Target, a DinB family protein from a Flavobacteriales bacterium: MNAWGRPEAKEFAPYYKTYIDQCSGDDVFAALEGAERERSKITRLITDELALFSYGPGKWRLVDVLQHLIDCERVFAYRAMRIARGDGTPLPGFDENAYAEIASGTTRRLNDVVEEMGLLRRSTVALFKGLVPKDAIRIGTASGNPFSVRTLGWAIAGHELHHVRIINERYLDHGNT

Starting minibinder, 78 residues: MSLPELTEAERRLYRELRRLARAAKENPEAFADALRKNKAKDPDAFSRVINRMIEDGELPPGYDYGVSPADDSGGIPV

Computed backbone of the complex, before any changes:
């Protein structure tokens, strides 16, 4: 029995089914590795010029999408850690658009952003690997809704795959316009 | 299954967003503006209401009503 398998519906707010469904398989570690592999294929294709590209009015630059992935993974890992410790404190939500607005005031070098993504993923995986199986199904409250520890791992992977798809379709394939 | 019960203020927000969602084909900007405004005001209340609406069938899961600048996929913001 793999405690890090797919979460049951009671373990997450319905919105997060969207991210979980992006992932295949029944092992959160394989999902995280697979998402990182797909993202790495994409980031190897991004030039400095493409990193600054936005495909329409009001849309983020590609590098800002990558920063958004970093910010969200950091928040989700933080939530997972606290819930894994049995901390019942309701954890706040956040407005990712407000975060991206502030972050976009600085243009980071693409290589620095990609390096941080890799470092963060290793930290995330180490966090989950350091937990015992019973911690995977602990439920806490985040953004006003219930979440299990393992759901947050699946959400990290699925949210990354969601944006990998968007990057492929809108940023890398923009020549279709 | 076990979504938290909405407060009275959150039930009022639910009704407002439901009305705007049902009219969104004719006035998508009004719905998008309401989503953005209420998320900025109280992300937790917003998330509880949105998830209740998805559970109730008033919103499709994964729909982005123009709230997220990253995509057009219909994803509801995290």
């Amino acid at each position: 029995m793999n405690a890090w398998g797919r979460p049951e519906a009671k373990e997450f707010a319905p919105y997060y089914k969207t991210y979980i469904d992006q992932c295949s398989g029944d092992d959160v570690f394989a999902a995280l590795e697979g998402a990182e592999r797909e993202r790495s294929k994409i980031t190897r294709l991004i030039t400095d010029e493409l990193a600054l590209f936005s495909y329409g009015p009001g849309k983020w630059r590609l590098v800002d999408v990558l920063q958004h992935l970093i910010d969200c993974e950091r928040v989700f890992a933080y939530r997972a850690m606290r819930i894994a410790r049995g901390d019942g404190t309701p954890l706040p939500g956040f407005d990712e658009n407000a975060y991206a607005e502030i972050a976009s005031g600085t243009t980071r070098r693409l290589n620095d952003v990609v390096e941080e993504m890799g470092l963060l993923r290793r930290s995330t995986v180490a966090l989950f690997k350091g937990l015992v199986p019973k911690d995977a199904i602990r439920i806490g409250t985040a953004s006003g809704n219930p979440f299990s520890v393992r759901t947050l791992g699946w959400a990290i992977a699925g949210h990354e795959l969601h944006h990998v798809r968007i990057i492929n379709e809108r940023y890398l394939d923009h020549g279709n316009t | 299954m076990s979504l938290p019960e909405l407060t009275e203020a959150e039930r009022r927000l639910y009704r407002e967003l439901r009305r705007l969602a049902r009219a969104a084909k004719e006035n998508p900007e009004a719905f998008a503006d309401a989503l953005r405004k209420n998320k900025a005001k109280d992300p937790d209340a917003f998330s509880r209401v949105i998830n209740r609406m998805i559970e109730d069938g008033e919103l499709p899961p994964g729909y982005d009503y123009g709230v997220s600048p990253a995509d057009d996929s219909g994803g509801i913001p995290v």

The binder's third helix lies against target residues 13–15, 92–94 and 143–145, while its long terminal loop reaches target Trp60 and Glu96. All structures and binding effects here come from computation, not laboratory measurement. Each round edits the template, the best design so far.

How does binding shift, if at all, with proline 77 to valine?

Prediction: It shifts upward. This terminal-loop position trades packing on target Glu96 for packing on target Tyr15 and a backbone hydrogen bond to target Tyr19. Valine probably suits the aromatic surface and frees the backbone from proline's ring. The edit joins the template.

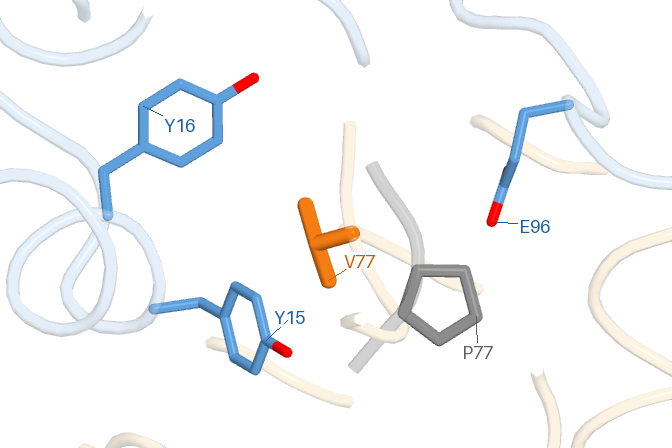
Proline 77 to valine near target Tyr15, Tyr16 and Glu96, with the old side chain gray, the new orange and target residues blue. Here and below, any dashes link polar atoms that lie close in one sampled model; the text counts only contacts that most of the models share.

Does alanine 40 to leucine improve on the template?

Prediction: No, it is a large step backward. Either residue, in the second helix, only grazes target Asp95, but binder Val77 loses its holds on target Tyr15 and Tyr19. Added bulk may disturb the fit from a distance.

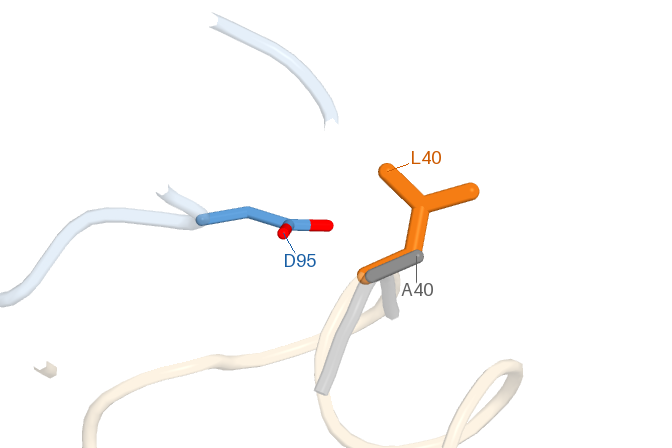
Alanine 40 to leucine beside target Asp95.

Should aspartate 44 to asparagine be avoided?

Prediction: Yes, binding drops. This third-helix position still hydrogen-bonds to the backbone of target Gly93 and rests on target Ser143. However, its packing on target Pro92 goes, as does binder Val77's bond to target Tyr19. Keeping the Gly93 bond seems insufficient.

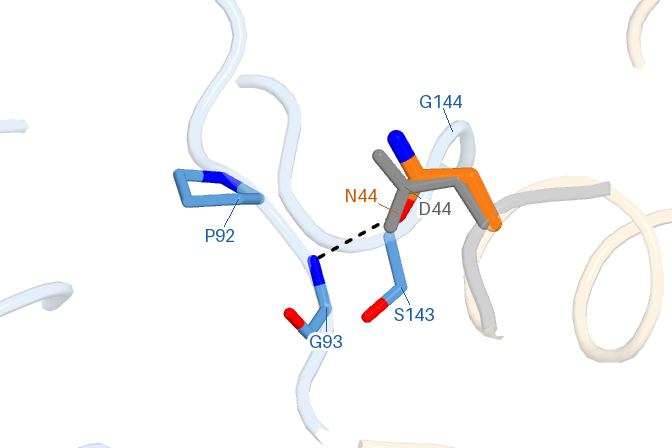
Aspartate 44 to asparagine near target Pro92, Gly93 and Ser143.

After valine 77 to arginine, does the binder attach better?

Prediction: No, it attaches less well. Arginine finds no stable partner where valine engaged target Tyr15 and Tyr19, and binder Val78 loses backbone bonds to target Tyr16 and Arg79. A long, charged side chain apparently fits poorly here.

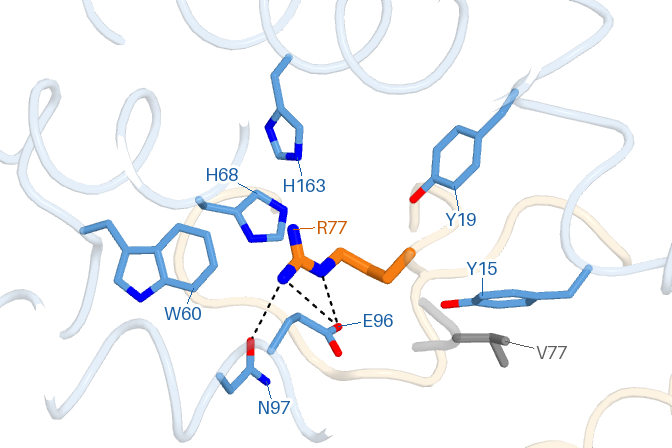
Valine 77 to arginine near target Tyr15, Tyr19 and Glu96, with the old binder overlaid on the new pose.

With leucine 3 to isoleucine, proline 4 to serine and arginine 48 to glutamate together, does the binder keep, gain or lose binding?

Prediction: It likely loses a great deal, and no reliable bound arrangement emerges. In the template, Leu3 and Pro4 of the opening loop respectively rest on target Pro14 and brush target Gly144 and Asn145, while third-helix Arg48 lies on Gly144. No single edit can be blamed.

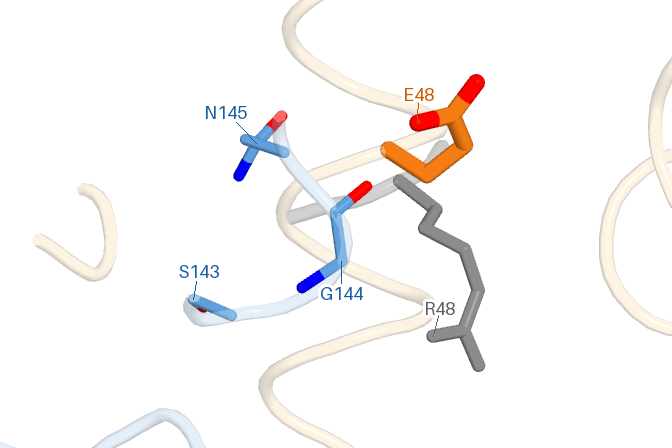
Arginine 48 to glutamate near target Ser143, Gly144 and Asn145.

Does aspartate 44 to alanine hurt or help binding?

Prediction: It hurts badly, leaving the binder's placement uncertain. Alanine has no polar group to replace aspartate's bond to the backbone of target Gly93, which suggests that this bond helps anchor the third helix.

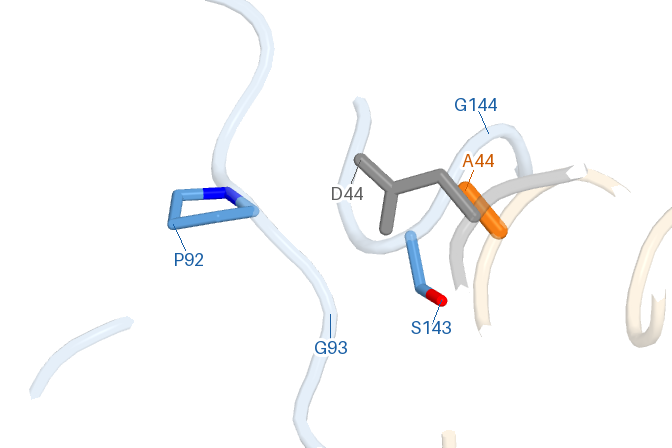
Aspartate 44 to alanine near target Pro92, Gly93 and Ser143.

Which way does binding move with isoleucine 76 to phenylalanine?

Prediction: It stays about level. Both terminal-loop residues lie against target Tyr15, though phenylalanine lacks isoleucine's backbone hydrogen bond to it. Either hydrophobic group seems adequate, and the template keeps isoleucine.

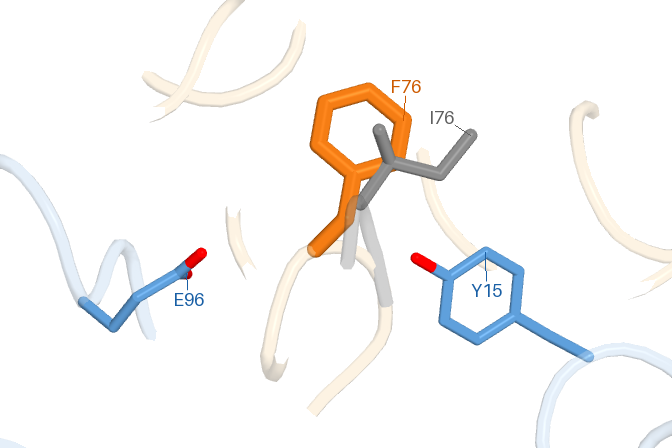
Isoleucine 76 to phenylalanine near target Tyr15 and Glu96.

Is glycine 75 to aspartate an advance on the template?

Prediction: Yes, an improvement. Glycine, in the terminal loop, hardly reaches target Tyr15 and Glu96, whereas aspartate hydrogen-bonds to target Tyr19, His68, His159, His162 and His163. A carboxylate plausibly suits this cluster of hydrogen-bond donors. Contact with target Trp60 also passes from binder Pro69 and Ala70 to Asp72 and Ser73. The edit is carried forward.

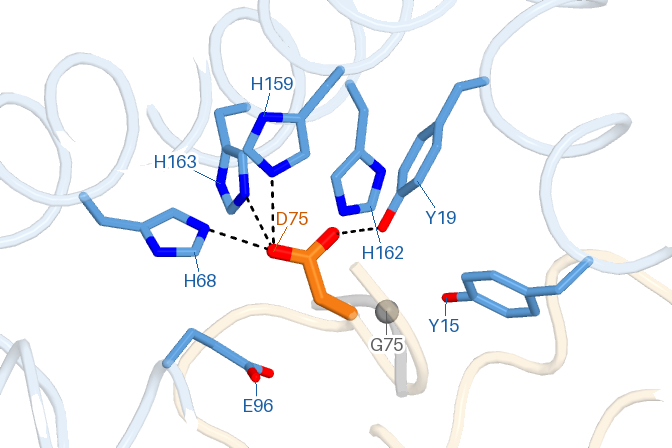
Glycine 75 to aspartate near target Tyr19, His68, His159, His162 and His163.

Is alanine 40 to glutamine an edit to avoid?

Prediction: Yes, binding falls. Like alanine, glutamine merely skims target Asp95, and binder Asp72 comes off target Trp60. Since polar glutamine and hydrophobic leucine both fare worse, size may be the problem.

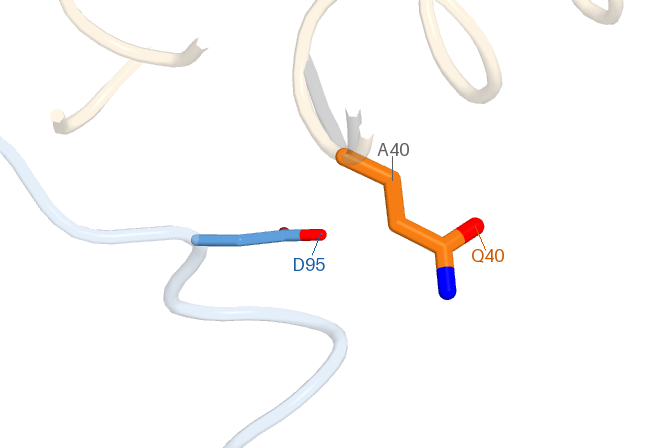
Alanine 40 to glutamine beside target Asp95.

Does the binder hold on better after proline 69 to isoleucine?

Prediction: No, less well. This terminal-loop position loses its backbone bond to target Lys59 and gains no lasting contact. The pose shifts, and binder Lys39, Asp72 and Ile76 lose packing on target Glu96, Trp60 and Tyr15, respectively. The bulky, branched residue may reshape the loop.

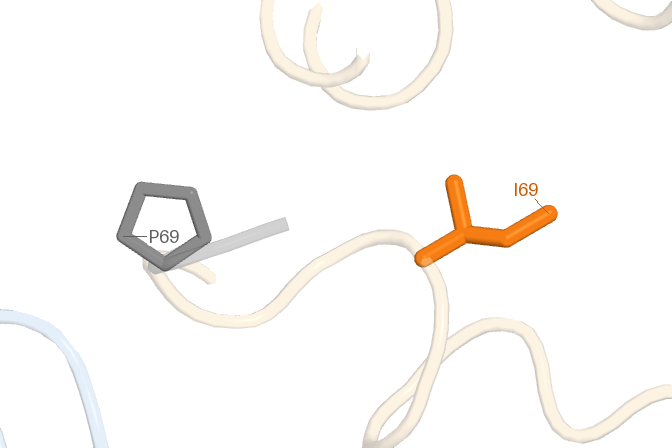
Proline 69 to isoleucine, with the old binder overlaid on the new pose and no target residue near enough to draw.

Is binding kept, gained or lost with glutamate 10 to aspartate?

Prediction: It is likely kept. Neither residue, in the first helix, makes steady contact with the target, so shortening the side chain probably matters little. The template is unchanged.

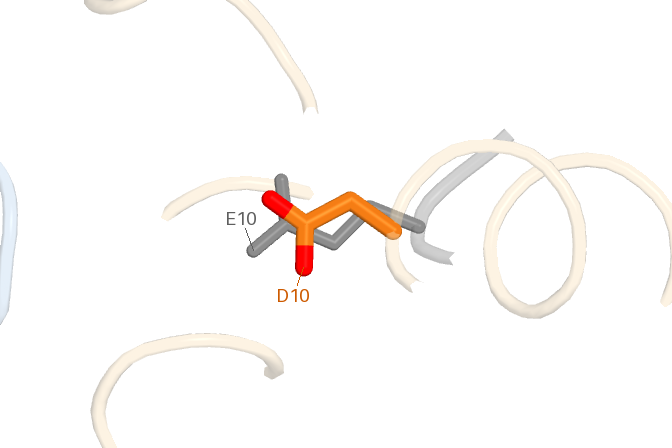
Glutamate 10 to aspartate, with no target residue near enough to draw.

Does serine 73 to threonine help or hurt?

Prediction: Neither. Both terminal-loop residues rest against target Trp60 and bond through their backbone to target His162. The extra methyl group seems tolerated, although binder Asp72 leaves Trp60. Serine stays.

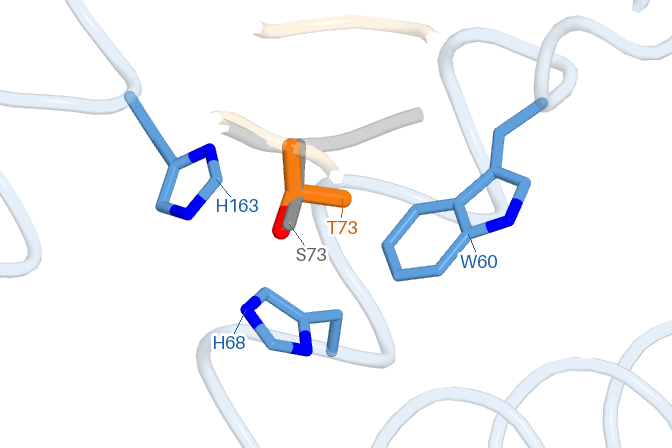
Serine 73 to threonine near target Trp60, His68 and His163.

What shift in binding, if any, follows alanine 40 to isoleucine?

Prediction: It shifts sharply downward. Position 40 still scarcely meets target Asp95. Nearby, binder Lys39 loses packing on target Asp95 and Glu96, and binder Pro43 leaves target Gly93. New terminal-loop contacts with target Trp60 and Asn97 apparently cannot compensate. Again, bulk seems to unsettle the fit.

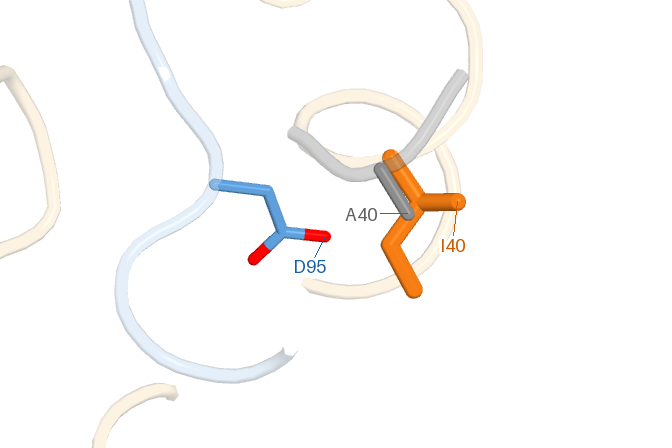
Alanine 40 to isoleucine beside target Asp95.

Does methionine 1 to phenylalanine better the template?

Prediction: No, the two are roughly equal. Either residue at the chain's tip lies against target Lys10, so the aromatic ring appears to add little. Methionine remains.

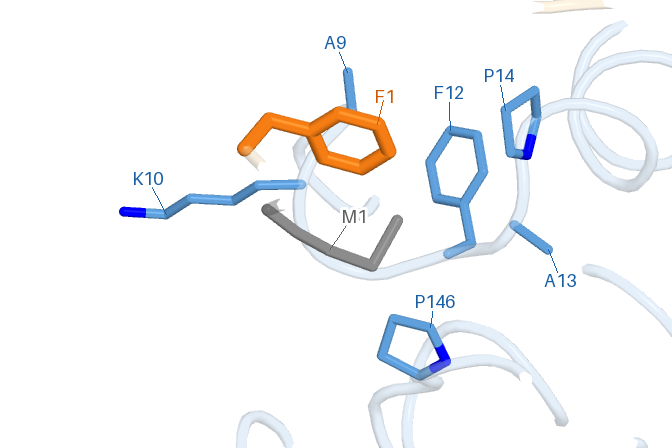
Methionine 1 to phenylalanine near target Lys10, Pro14 and Pro146.

Should the combination of aspartate 44 to threonine, proline 60 to lysine and proline 69 to alanine be avoided?

Prediction: No, it boosts binding. Threonine preserves aspartate's bond to the backbone of target Gly93 and its packing on target Ser143. In the terminal loop, position 60 has no steady partner before or after, and position 69 gives up its bond to target Lys59. Binder Pro61 now settles on target Tyr15 and Thr18, and binder Pro43 reaches target Asp95. Removing prolines may let the loop resettle, but the credit cannot be divided. All three edits enter the template.

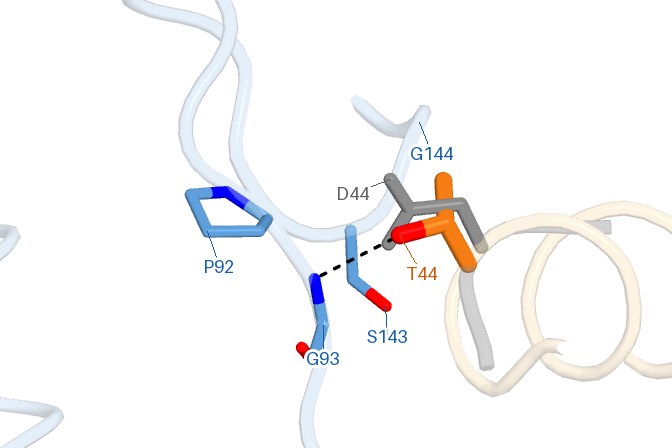
Aspartate 44 to threonine near target Pro92, Gly93 and Ser143.

Is attachment stronger after asparagine 51 to glycine?

Prediction: No, it is far weaker. From the third helix, asparagine fits against target Ala13, Pro14 and Asn145 and hydrogen-bonds to the backbone of target Tyr15. Glycine retains only a faint touch on Pro14, so an anchor is probably lost, and it may also loosen the helix.

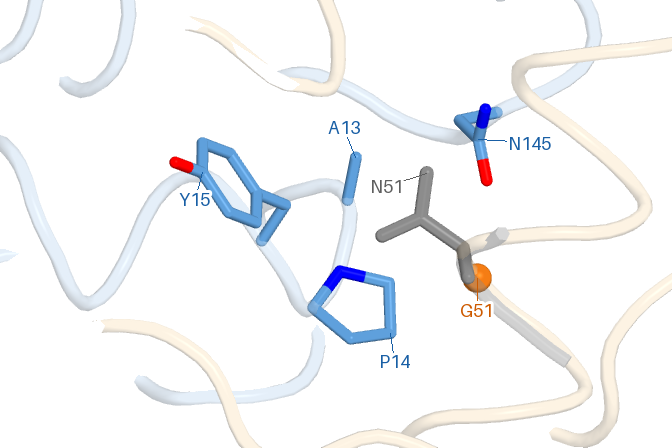
Asparagine 51 to glycine near target Ala13, Pro14, Tyr15 and Asn145.

Does valine 77 to tryptophan keep, gain or lose binding?

Prediction: It likely loses binding. Valine's packing on target Tyr15 and backbone bond to target Tyr19 dwindle to glancing contact. Binder Asp75 loses bonds to target His68 and His163, and binder Asp72 its salt bridge to target Lys59. Like arginine, tryptophan seems too large.

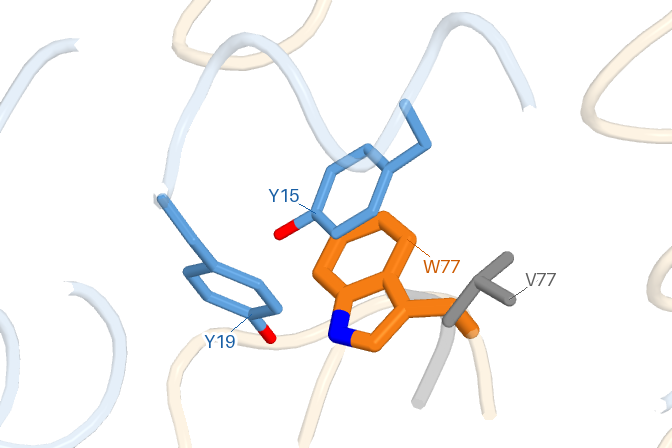
Valine 77 to tryptophan near target Tyr15 and Tyr19.

The best design overall carries Thr44, Lys60, Ala69, Asp75 and Val77, and is predicted to bind far better than the start: MSLPELTEAERRLYRELRRLARAAKENPEAFADALRKNKAKDPTAFSRVINRMIEDGELKPGYDYGVSAADDSGDIVV

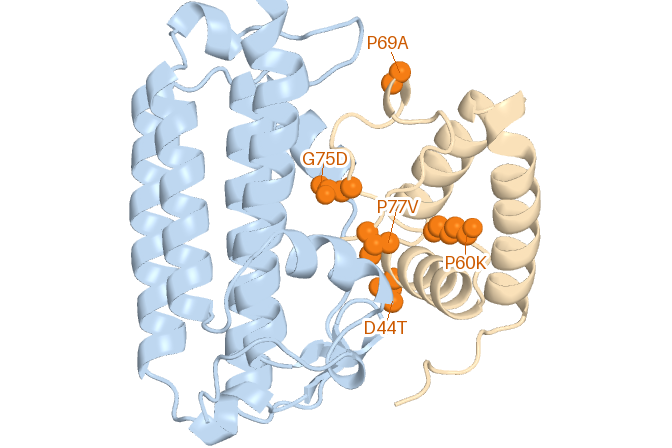
The final complex, target pale blue and binder pale orange, with side chains that differ from the start as orange spheres.

What does this target want from a binder?

The predictions favor two gripping regions. On the third helix, they favor short polar side chains that bond to the target's backbone: threonine or aspartate at 44 for Gly93, and asparagine at 51 for Tyr15. Binder Ser47, bonded to target Ser143 and Asn145, and second-helix Lys39, paired with target Glu96, add contacts but were never varied.

In the terminal loop, they favor aspartate at 75 for the target's histidine cluster, a hydrophobic residue at 76 and compact valine at 77 against target Tyr15, and serine or threonine at 73 beside target Trp60. Binder Val78, also never varied, rests on target Cys72, Phe76 and Phe94.

They disfavor enlarging binder Ala40, even though it hardly meets the target, along with alanine or asparagine at 44, glycine at 51, isoleucine at 69, and large side chains at 77.